Side-chain replacements in a minibinder against a ParB/Sulfiredoxin domain-containing protein

The target is a bacterial ParB/Sulfiredoxin domain-containing protein, possibly a single domain of it. Its binding site is formed mainly by helices and loops, and the binder is a helical miniprotein of 84 residues.

Target sequence: MAKAKVKKIKWLADVEGHDYPAAESYLTLLYPQEKVAEMIARFKNAAIVQFKAKDIFRASRLSLLGVSNSHVEKDREKIKKGKSLSPLLLARDEQTGRVVIADGYHRMCAIYEFNEDAFIHCKII

Starting binder: SEELEELRRRFDAFIDETLERLEPEEGDIKFSAYSQKVVLLIAEEEEAGGDTSAAREFQRRIDAAYREWDARVEERERREEAQQ

Modelled complex:
């Protein structure tokens, strides 16, 4: 029986349409609705780029959620099944100097368990 | 903090008024947003050298509520499969 191995992470070529409402749901906990609407519009026009998972976490100043978190568990199962993941949505917040993970935080926590050096496909605004 | 208390109020309203009417995907999205926001509040409190115990207690409450809701969704799906 093979030990758990680093899985190659599969990425969609573009962000899934339903991820913009998901990003909006989180961003409205941070910003006024008018700003959130502007951010979503900018995301839709942004190009896909890549950053290492650990660099995104460092810039976000967030901690990792562990395997016991229910959302992380669900994303871990997607990776195990070889499903393609939607690129993350990231925003630079100049006031705090942080990278805001508008969509994909739990997804990235799950990826970290498999490969902390993985390149994360994302849009950044 | 004021941000933590506001987040609690929004979460309580979500649980009391909205939860039973959400489709599974919509519930996942809402719980995920609260789960991530409390992580941010904990990180900010740690940077300030303050006490994170209230935020961590709320974090556990969010995850417990999500587990309860997710279990009810799964129970409904099991009943529907048994009737096929």
């Amino acid at each position: 029986m093979a030990k758990a191995k680093v899985k190659k992470i599969k990425w969609l070529a573009d962000v899934e349409g339903h991820d913009y409402p998901a990003a909006e749901s989180y961003l409205t906990l941070l910003y006024p609705q008018e700003k959130v609407a502007e951010m979503i519009a900018r995301f839709k026009n942004a190009a896909i780029v890549q950053f290492k998972a650990k660099d995104i976490f460092r810039a976000s100043r967030l901690s990792l959620l562990g395997v016991s978190n229910s959302h992380v568990e669900k994303d871990r199962e997607k990776i195990k099944k070889g499903k393609s993941l939607s690129p993350l949505l990231l925003a630079r917040d100049e006031q705090t100097g942080r990278v805001v993970i508008a969509d994909g935080y739990h997804r990235m926590c799950a990826i970290y368990e498999f490969n902390e050096d993985a390149f994360i496909h994302c849009k950044i605004i | 903090s004021e941000e933590l208390e506001e987040l609690r109020r929004r979460f309580d309203a979500f649980i009391d008024e909205t939860l039973e009417r959400l489709e599974p995907e919509e519930g996942d999205i809402k719980f995920s947003a609260y789960s991530q926001k409390v992580v941010l509040l904990i990180a900010e409190e740690e940077e300030a050298g303050g006490d994170t115990s209230a935020a961590r207690e709320f974090q556990r409450r969010i995850d417990a509520a999500y587990r309860e809701w997710d279990a009810r969704v799964e129970e409904r799906e099991r009943r529907e499969e048994a009737q096929q």

All structures and changes in binding described here are predictions, not measurements.

Binder helix 2 makes most of the starting interface, lying against target Y26, L29, L30, L62, L65, Y105 and H106. Helix 1 touches target T28 and L29, while helix 3 meets target S70, H71 and K74. Each trial modifies the template, meaning the best design so far, and is compared with it.

Trial 1. Binder S53, in helix 3, has no stable contact with the target. Introducing S53->R gives a large decline in predicted binding. The variant cannot be placed on the target with confidence, and the contacts offer no explanation.

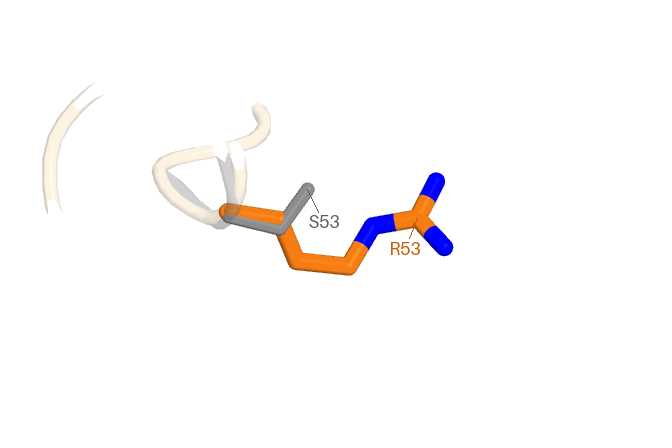
S53->R, overlaid on the template's pose with no target residue near enough to draw; close-ups show old side chains in gray, new ones in orange and target residues in blue. Here and below, any dashes link polar atoms that lie close in one sampled model; the text follows the consensus of the predictions, so the two can differ.

Trial 2. Two replacements are made, F31->V and Y66->Q. Binder F31 grazes target H71, while Y66 rests on target S70 and H71 and hydrogen-bonds to K74. Predicted binding is essentially unchanged. V31 makes no lasting contact, but Q66 lies against target H71 and hydrogen-bonds to it. Binder S32 gives up its original contacts with target H71 and H106, while new hydrogen bonds link binder D28 and S32 to target H71 and binder D70 to target S70. These polar contacts may offset the losses. The template is retained.

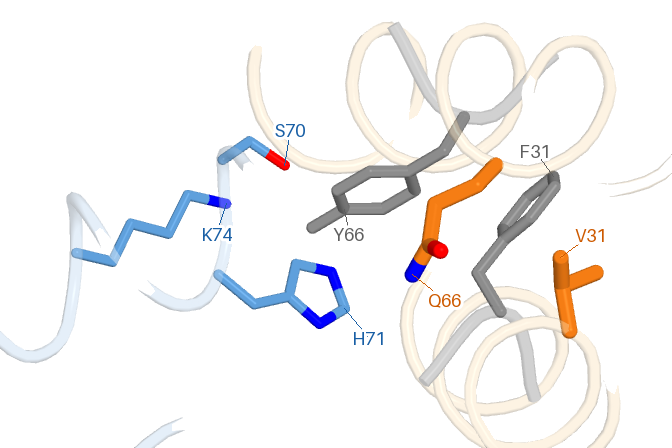
Y66->Q and F31->V, with target S70, H71 and K74.

Trial 3. S35->W and Y66->F alter a serine that hydrogen-bonds to target H106 and the tyrosine beside target S70, H71 and K74. Next to the template, the variant is predicted to bind far worse. W35 keeps the hydrogen bond and presses against target L65, N69 and H106. F66 contacts the same residues as before but lacks the hydroxyl that bonded to target K74, and binder S32 loses its backbone bond to target H71. Since trial 2 tolerates losing the K74 bond, crowding by tryptophan is plausible, though unproven.

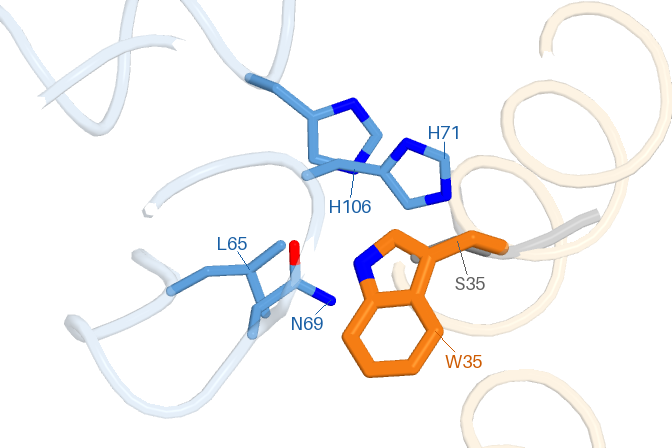
S35->W, with target L65, N69, H71 and H106.

Trial 4. E25->D and A43->R fall at the margins of the site, where binder E25 brushes target H18 and A43 brushes target R61 and L62. The pair is expected to weaken binding greatly. No reliable pose emerges. A long cation near target R61 and R98 could suffer repulsion, but its effect cannot be separated from that of the shortened acid.

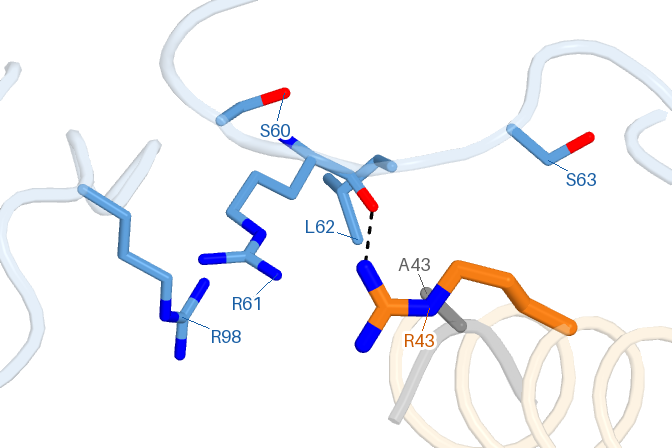
A43->R, with target S60, R61, L62, S63 and R98.

Trial 5. F58->L and D63->E both lie in helix 3. Binder F58 makes no consistent target contact, and D63 only skims target S68, N69 and S70. As modeled, the pair impairs binding. The binder adopts a different pose, with E63 hydrogen-bonded to target S63 and L58 still out of contact. The smaller leucine may alter the packing among the binder's own helices.

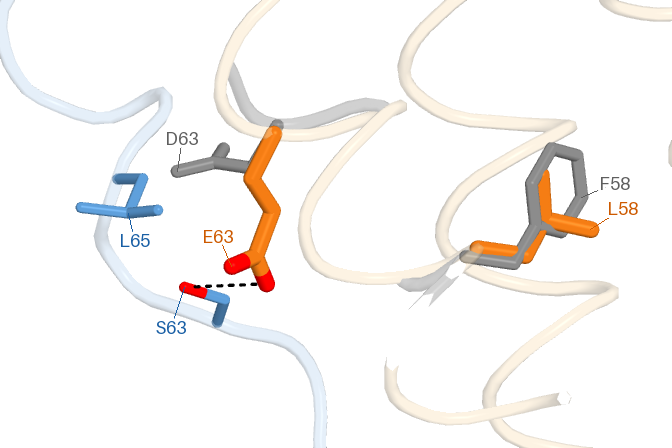
D63->E and F58->L, with target S63 and L65 and the old binder overlaid on the new pose.

Trial 6. D63->E is now paired with S32->A. Binder S32 lies against target H71, bonds to it through the backbone and also hydrogen-bonds to target H106. The variant's predicted binding is on par with the template's. The pose again differs: the A32 backbone bonds to target Y26, and E63 just reaches target S63. This points tentatively to F58->L in trial 5, although the altered poses blur the comparison. Neither replacement is kept.

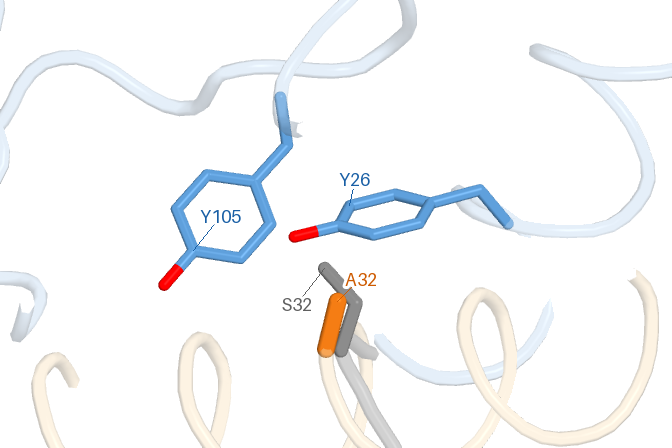
S32->A, with target Y26 and Y105 and the old binder overlaid on the new pose.

Trial 7. S32->H replaces the same serine beside target H71 and H106, and V39->P replaces a valine nestled against target L62, L65 and Y105. Together they bring a steep decline in predicted binding. The complex has no dependable pose. Proline lacks the backbone NH that a helix needs and could distort helix 2, while histidine may crowd the serine's position.

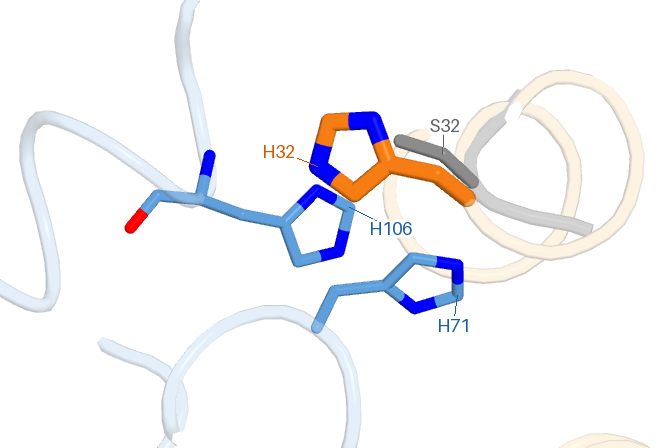
S32->H, overlaid on the template's pose, with target H71 and H106.

Trial 8. A single replacement, E57->A, is made in helix 3 at a residue with no persistent target contact. The predicted outcome is an improvement in binding. A57 also stays clear of the target, so the contacts do not explain the gain. Alanine's strong preference for helices may stabilize the binder. E57->A is carried forward in the new template.

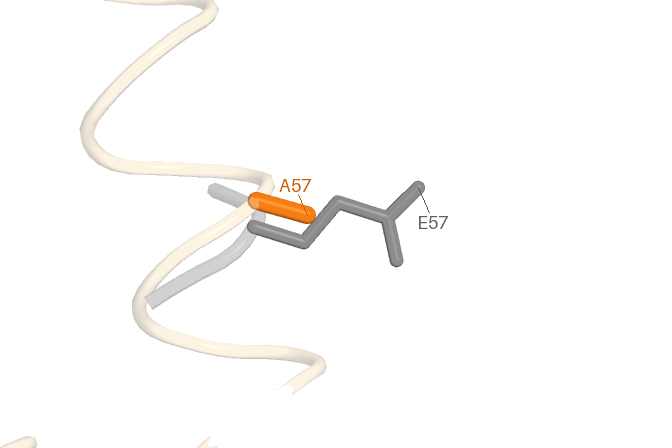
E57->A, with no target residue near enough to draw.

Trial 9. E20->P changes a helix 1 residue that does not engage the target. Relative to the template, modeled binding is much weaker. P20 makes no contact either, yet the binder sits differently on the target. Proline probably disturbs the helix and, through it, the arrangement of the binding face.

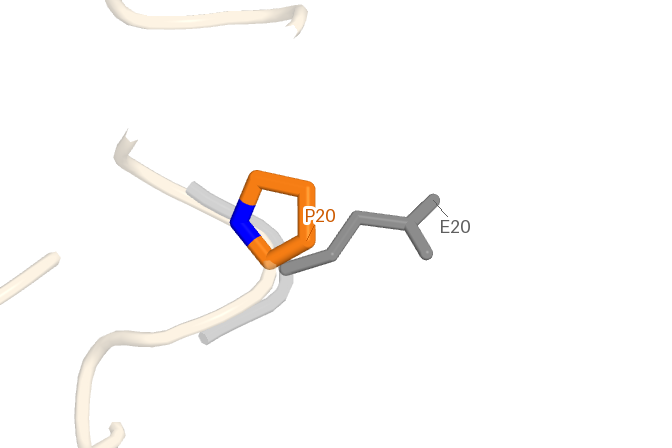
E20->P, with the old binder overlaid on the new pose and no target residue near enough to draw.

Trial 10. A33->F and Q36->F lie in the middle of the interface. Binder A33 fits against target S25 and Y26, while Q36 lies along target Y26 and Y105 and hydrogen-bonds to the backbone of target I101. The expectation is a severe loss of binding. No trustworthy pose is found. Two added rings probably overfill this space, and phenylalanine cannot supply the glutamine's hydrogen bond.

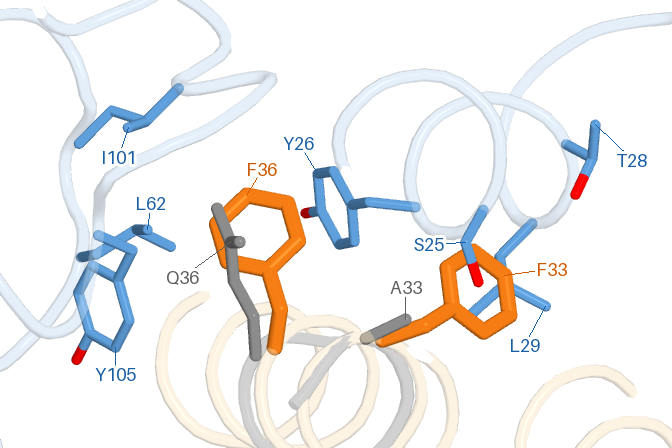
Q36->F and A33->F, overlaid on the template's pose, with target S25, Y26, T28, L29, L62, I101 and Y105.

Trial 11. A33->E changes the alanine against target S25 and Y26, and E44->K reverses a charge that forms a salt bridge with target R98. In the model, this combination reduces binding. E33 touches target A22 instead, and K44 bonds to the backbone of target L29. Binder K37 moves its hydrogen bond from that backbone to target S25, binder I29 shifts from target A22 to H18, and binder S32 no longer rests on target H71. Either the extra bulk at 33 or the charge reversal could drive this rearrangement.

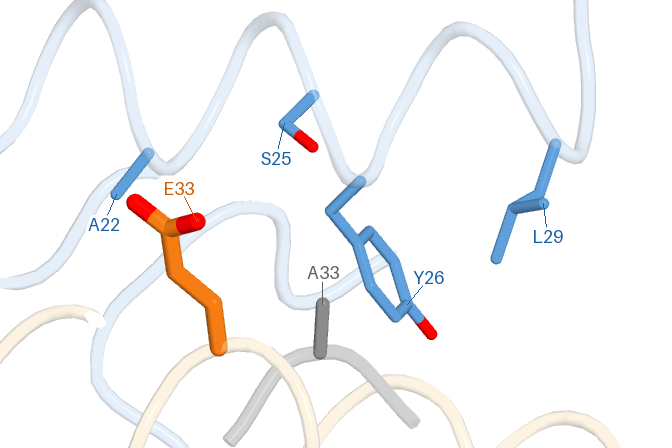
A33->E, with target A22, S25, Y26 and L29.

Trial 12. S32->H and Y66->W enlarge two residues that lie against target H71; S32 also bonds to target H106, and Y66 to target K74. The variant is predicted to bind more loosely than the template. In a changed pose, H32 bonds to target Y26 and contacts Y26 and Y105, while W66 settles on target L65 and Y105. Both leave target H71, suggesting that the original arrangement cannot accommodate the larger pair.

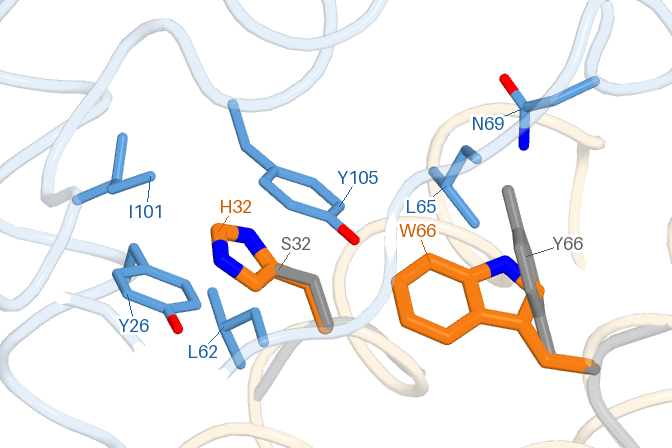
S32->H and Y66->W, with target Y26, L62, L65, N69, I101 and Y105 and the old binder overlaid on the new pose.

Trial 13. Binder R10, in helix 1, lightly touches target T28 and L29 in this template. Introducing R10->Y produces a large drop in predicted binding. Y10 only grazes target L29, a contact change too small to explain the result. In the starting design R10 hydrogen-bonds to the backbone of target T28, so the arginine's reach and donor groups may matter.

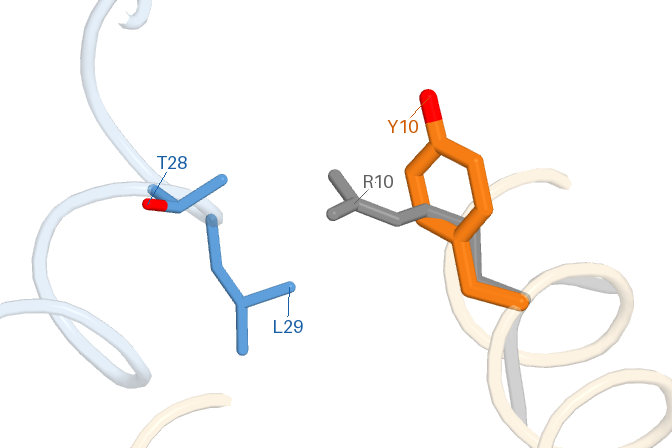
R10->Y, with target T28 and L29.

Trial 14. The binder receives S35->D and W69->Y. S35 hydrogen-bonds to target H106, whereas W69 has no regular target contact. The predicted result is a large improvement in binding. D35 hydrogen-bonds to both target N69 and H106 and sits against H71 and H106, while binder Y69 remains off the interface. Binder L40 gains contact with target R98, and binder S32 loses its packing on target H71. A compact carboxylate seems well suited to accepting hydrogen bonds from this asparagine and histidine, although W69->Y may also contribute. Both replacements enter the template.

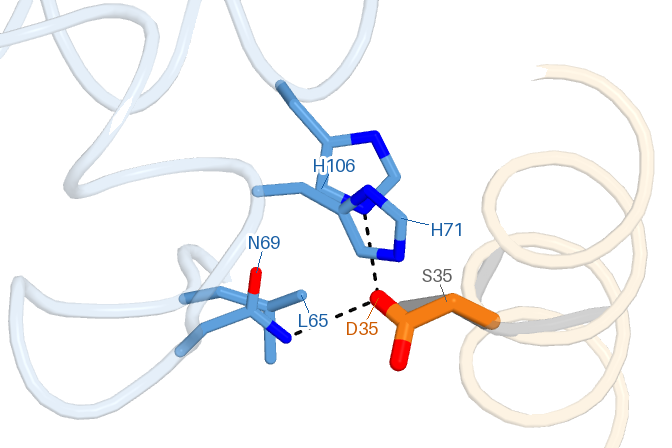
S35->D, with target L65, N69, H71 and H106.

Trial 15. E44->N neutralizes a binder residue that now has only marginal contact with target R98. Compared with the template, the variant is predicted to bind about equally well. N44 hydrogen-bonds to target R98 and binder R67 bonds to the backbone of target S68, but binder L40 loses contact with target R98. A negative charge at 44 thus appears dispensable here. The template stays as it is.

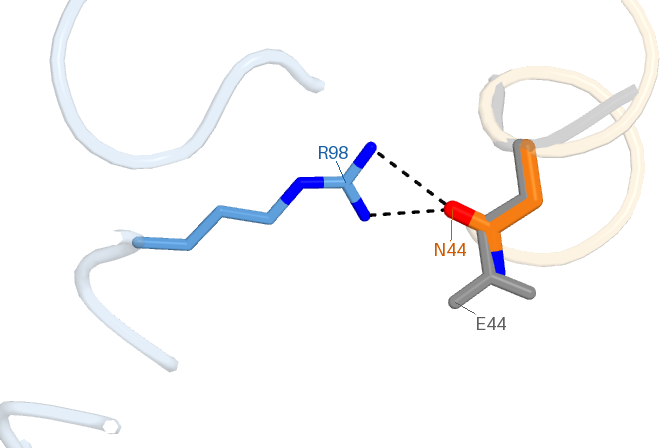
E44->N, with target R98.

Trial 16. K37->Y and A43->Y add two rings to helix 2. Binder K37 lies across target L29 and L30 and bonds to the L29 backbone, while A43 skims target R61, L62 and R98. The pair is expected to weaken binding sharply. Y37 contacts target Y26, L29 and L30 without the backbone bond, Y43 rests on and bonds to target R61, and binder Y66 gains packing on target K74. However, binder Y34, V39 and L40 lose their contacts with target L29, L62 and R98, respectively. The rings may prop the helix away from the surface.

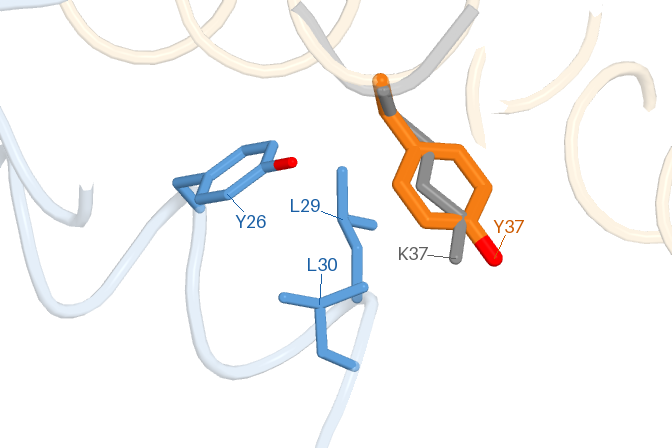
K37->Y, with target Y26, L29 and L30.

Trial 17. L40->F replaces a leucine lying against target L62 and R98, and R67->H an arginine that brushes target S70. The modeled effect is weaker binding. Both new residues keep those partners, but binder K37 loses its bond to the target L29 backbone, binder V39 leaves target L62, and binder E47 loses a salt bridge to target R61. These losses all lie along helix 2, suggesting that phenylalanine displaces it, though neither replacement is tested alone.

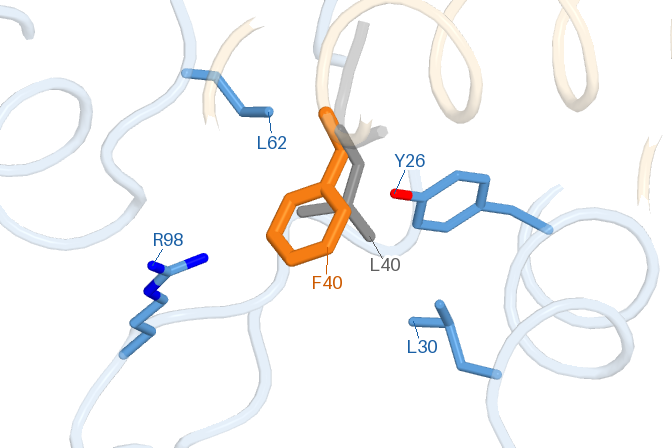
L40->F, with target Y26, L30, L62 and R98.

The best design is that of trial 14, carrying S35->D, E57->A and W69->Y. It is predicted to bind far better than the starting design, and its interface is modeled with confidence.

Final binder: SEELEELRRRFDAFIDETLERLEPEEGDIKFSAYDQKVVLLIAEEEEAGGDTSAARAFQRRIDAAYREYDARVEERERREEAQQ

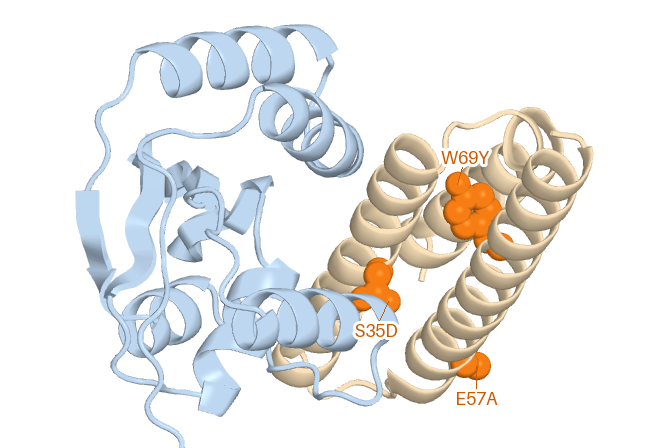
The final complex, with the target in pale blue, the binder in pale orange and side chains that differ from the start as orange spheres.

The predictions favor an intact, closely fitted helix 2. At its center are small residues at 32 and 33, a compact hydrogen-bond acceptor such as D35 for target N69 and H106, and Q36 reaching the target I101 backbone. Aliphatic V39 and L40 cover target L62, with V39 also meeting target L65 and Y105. Binder L7, Y34 and K37 surround target L29, and the long donors R10 and K37 bond to the target backbone. At the edges, binder E47 pairs with target R61 and R98, and binder D70 with target K74. Position 66 appears to accept tyrosine or glutamine beside target H71, and position 44 glutamate or asparagine.

The predictions disfavor helical prolines, loss of R10, and variants with bulkier side chains at 33, 35, 36, 37, 40 or 43 or histidine at 32, although the evidence on bulk comes from paired replacements. Added contacts alone do not ensure stronger predicted binding, and positions off the interface also count: alanine is favored at 57, and arginine is best avoided at 53.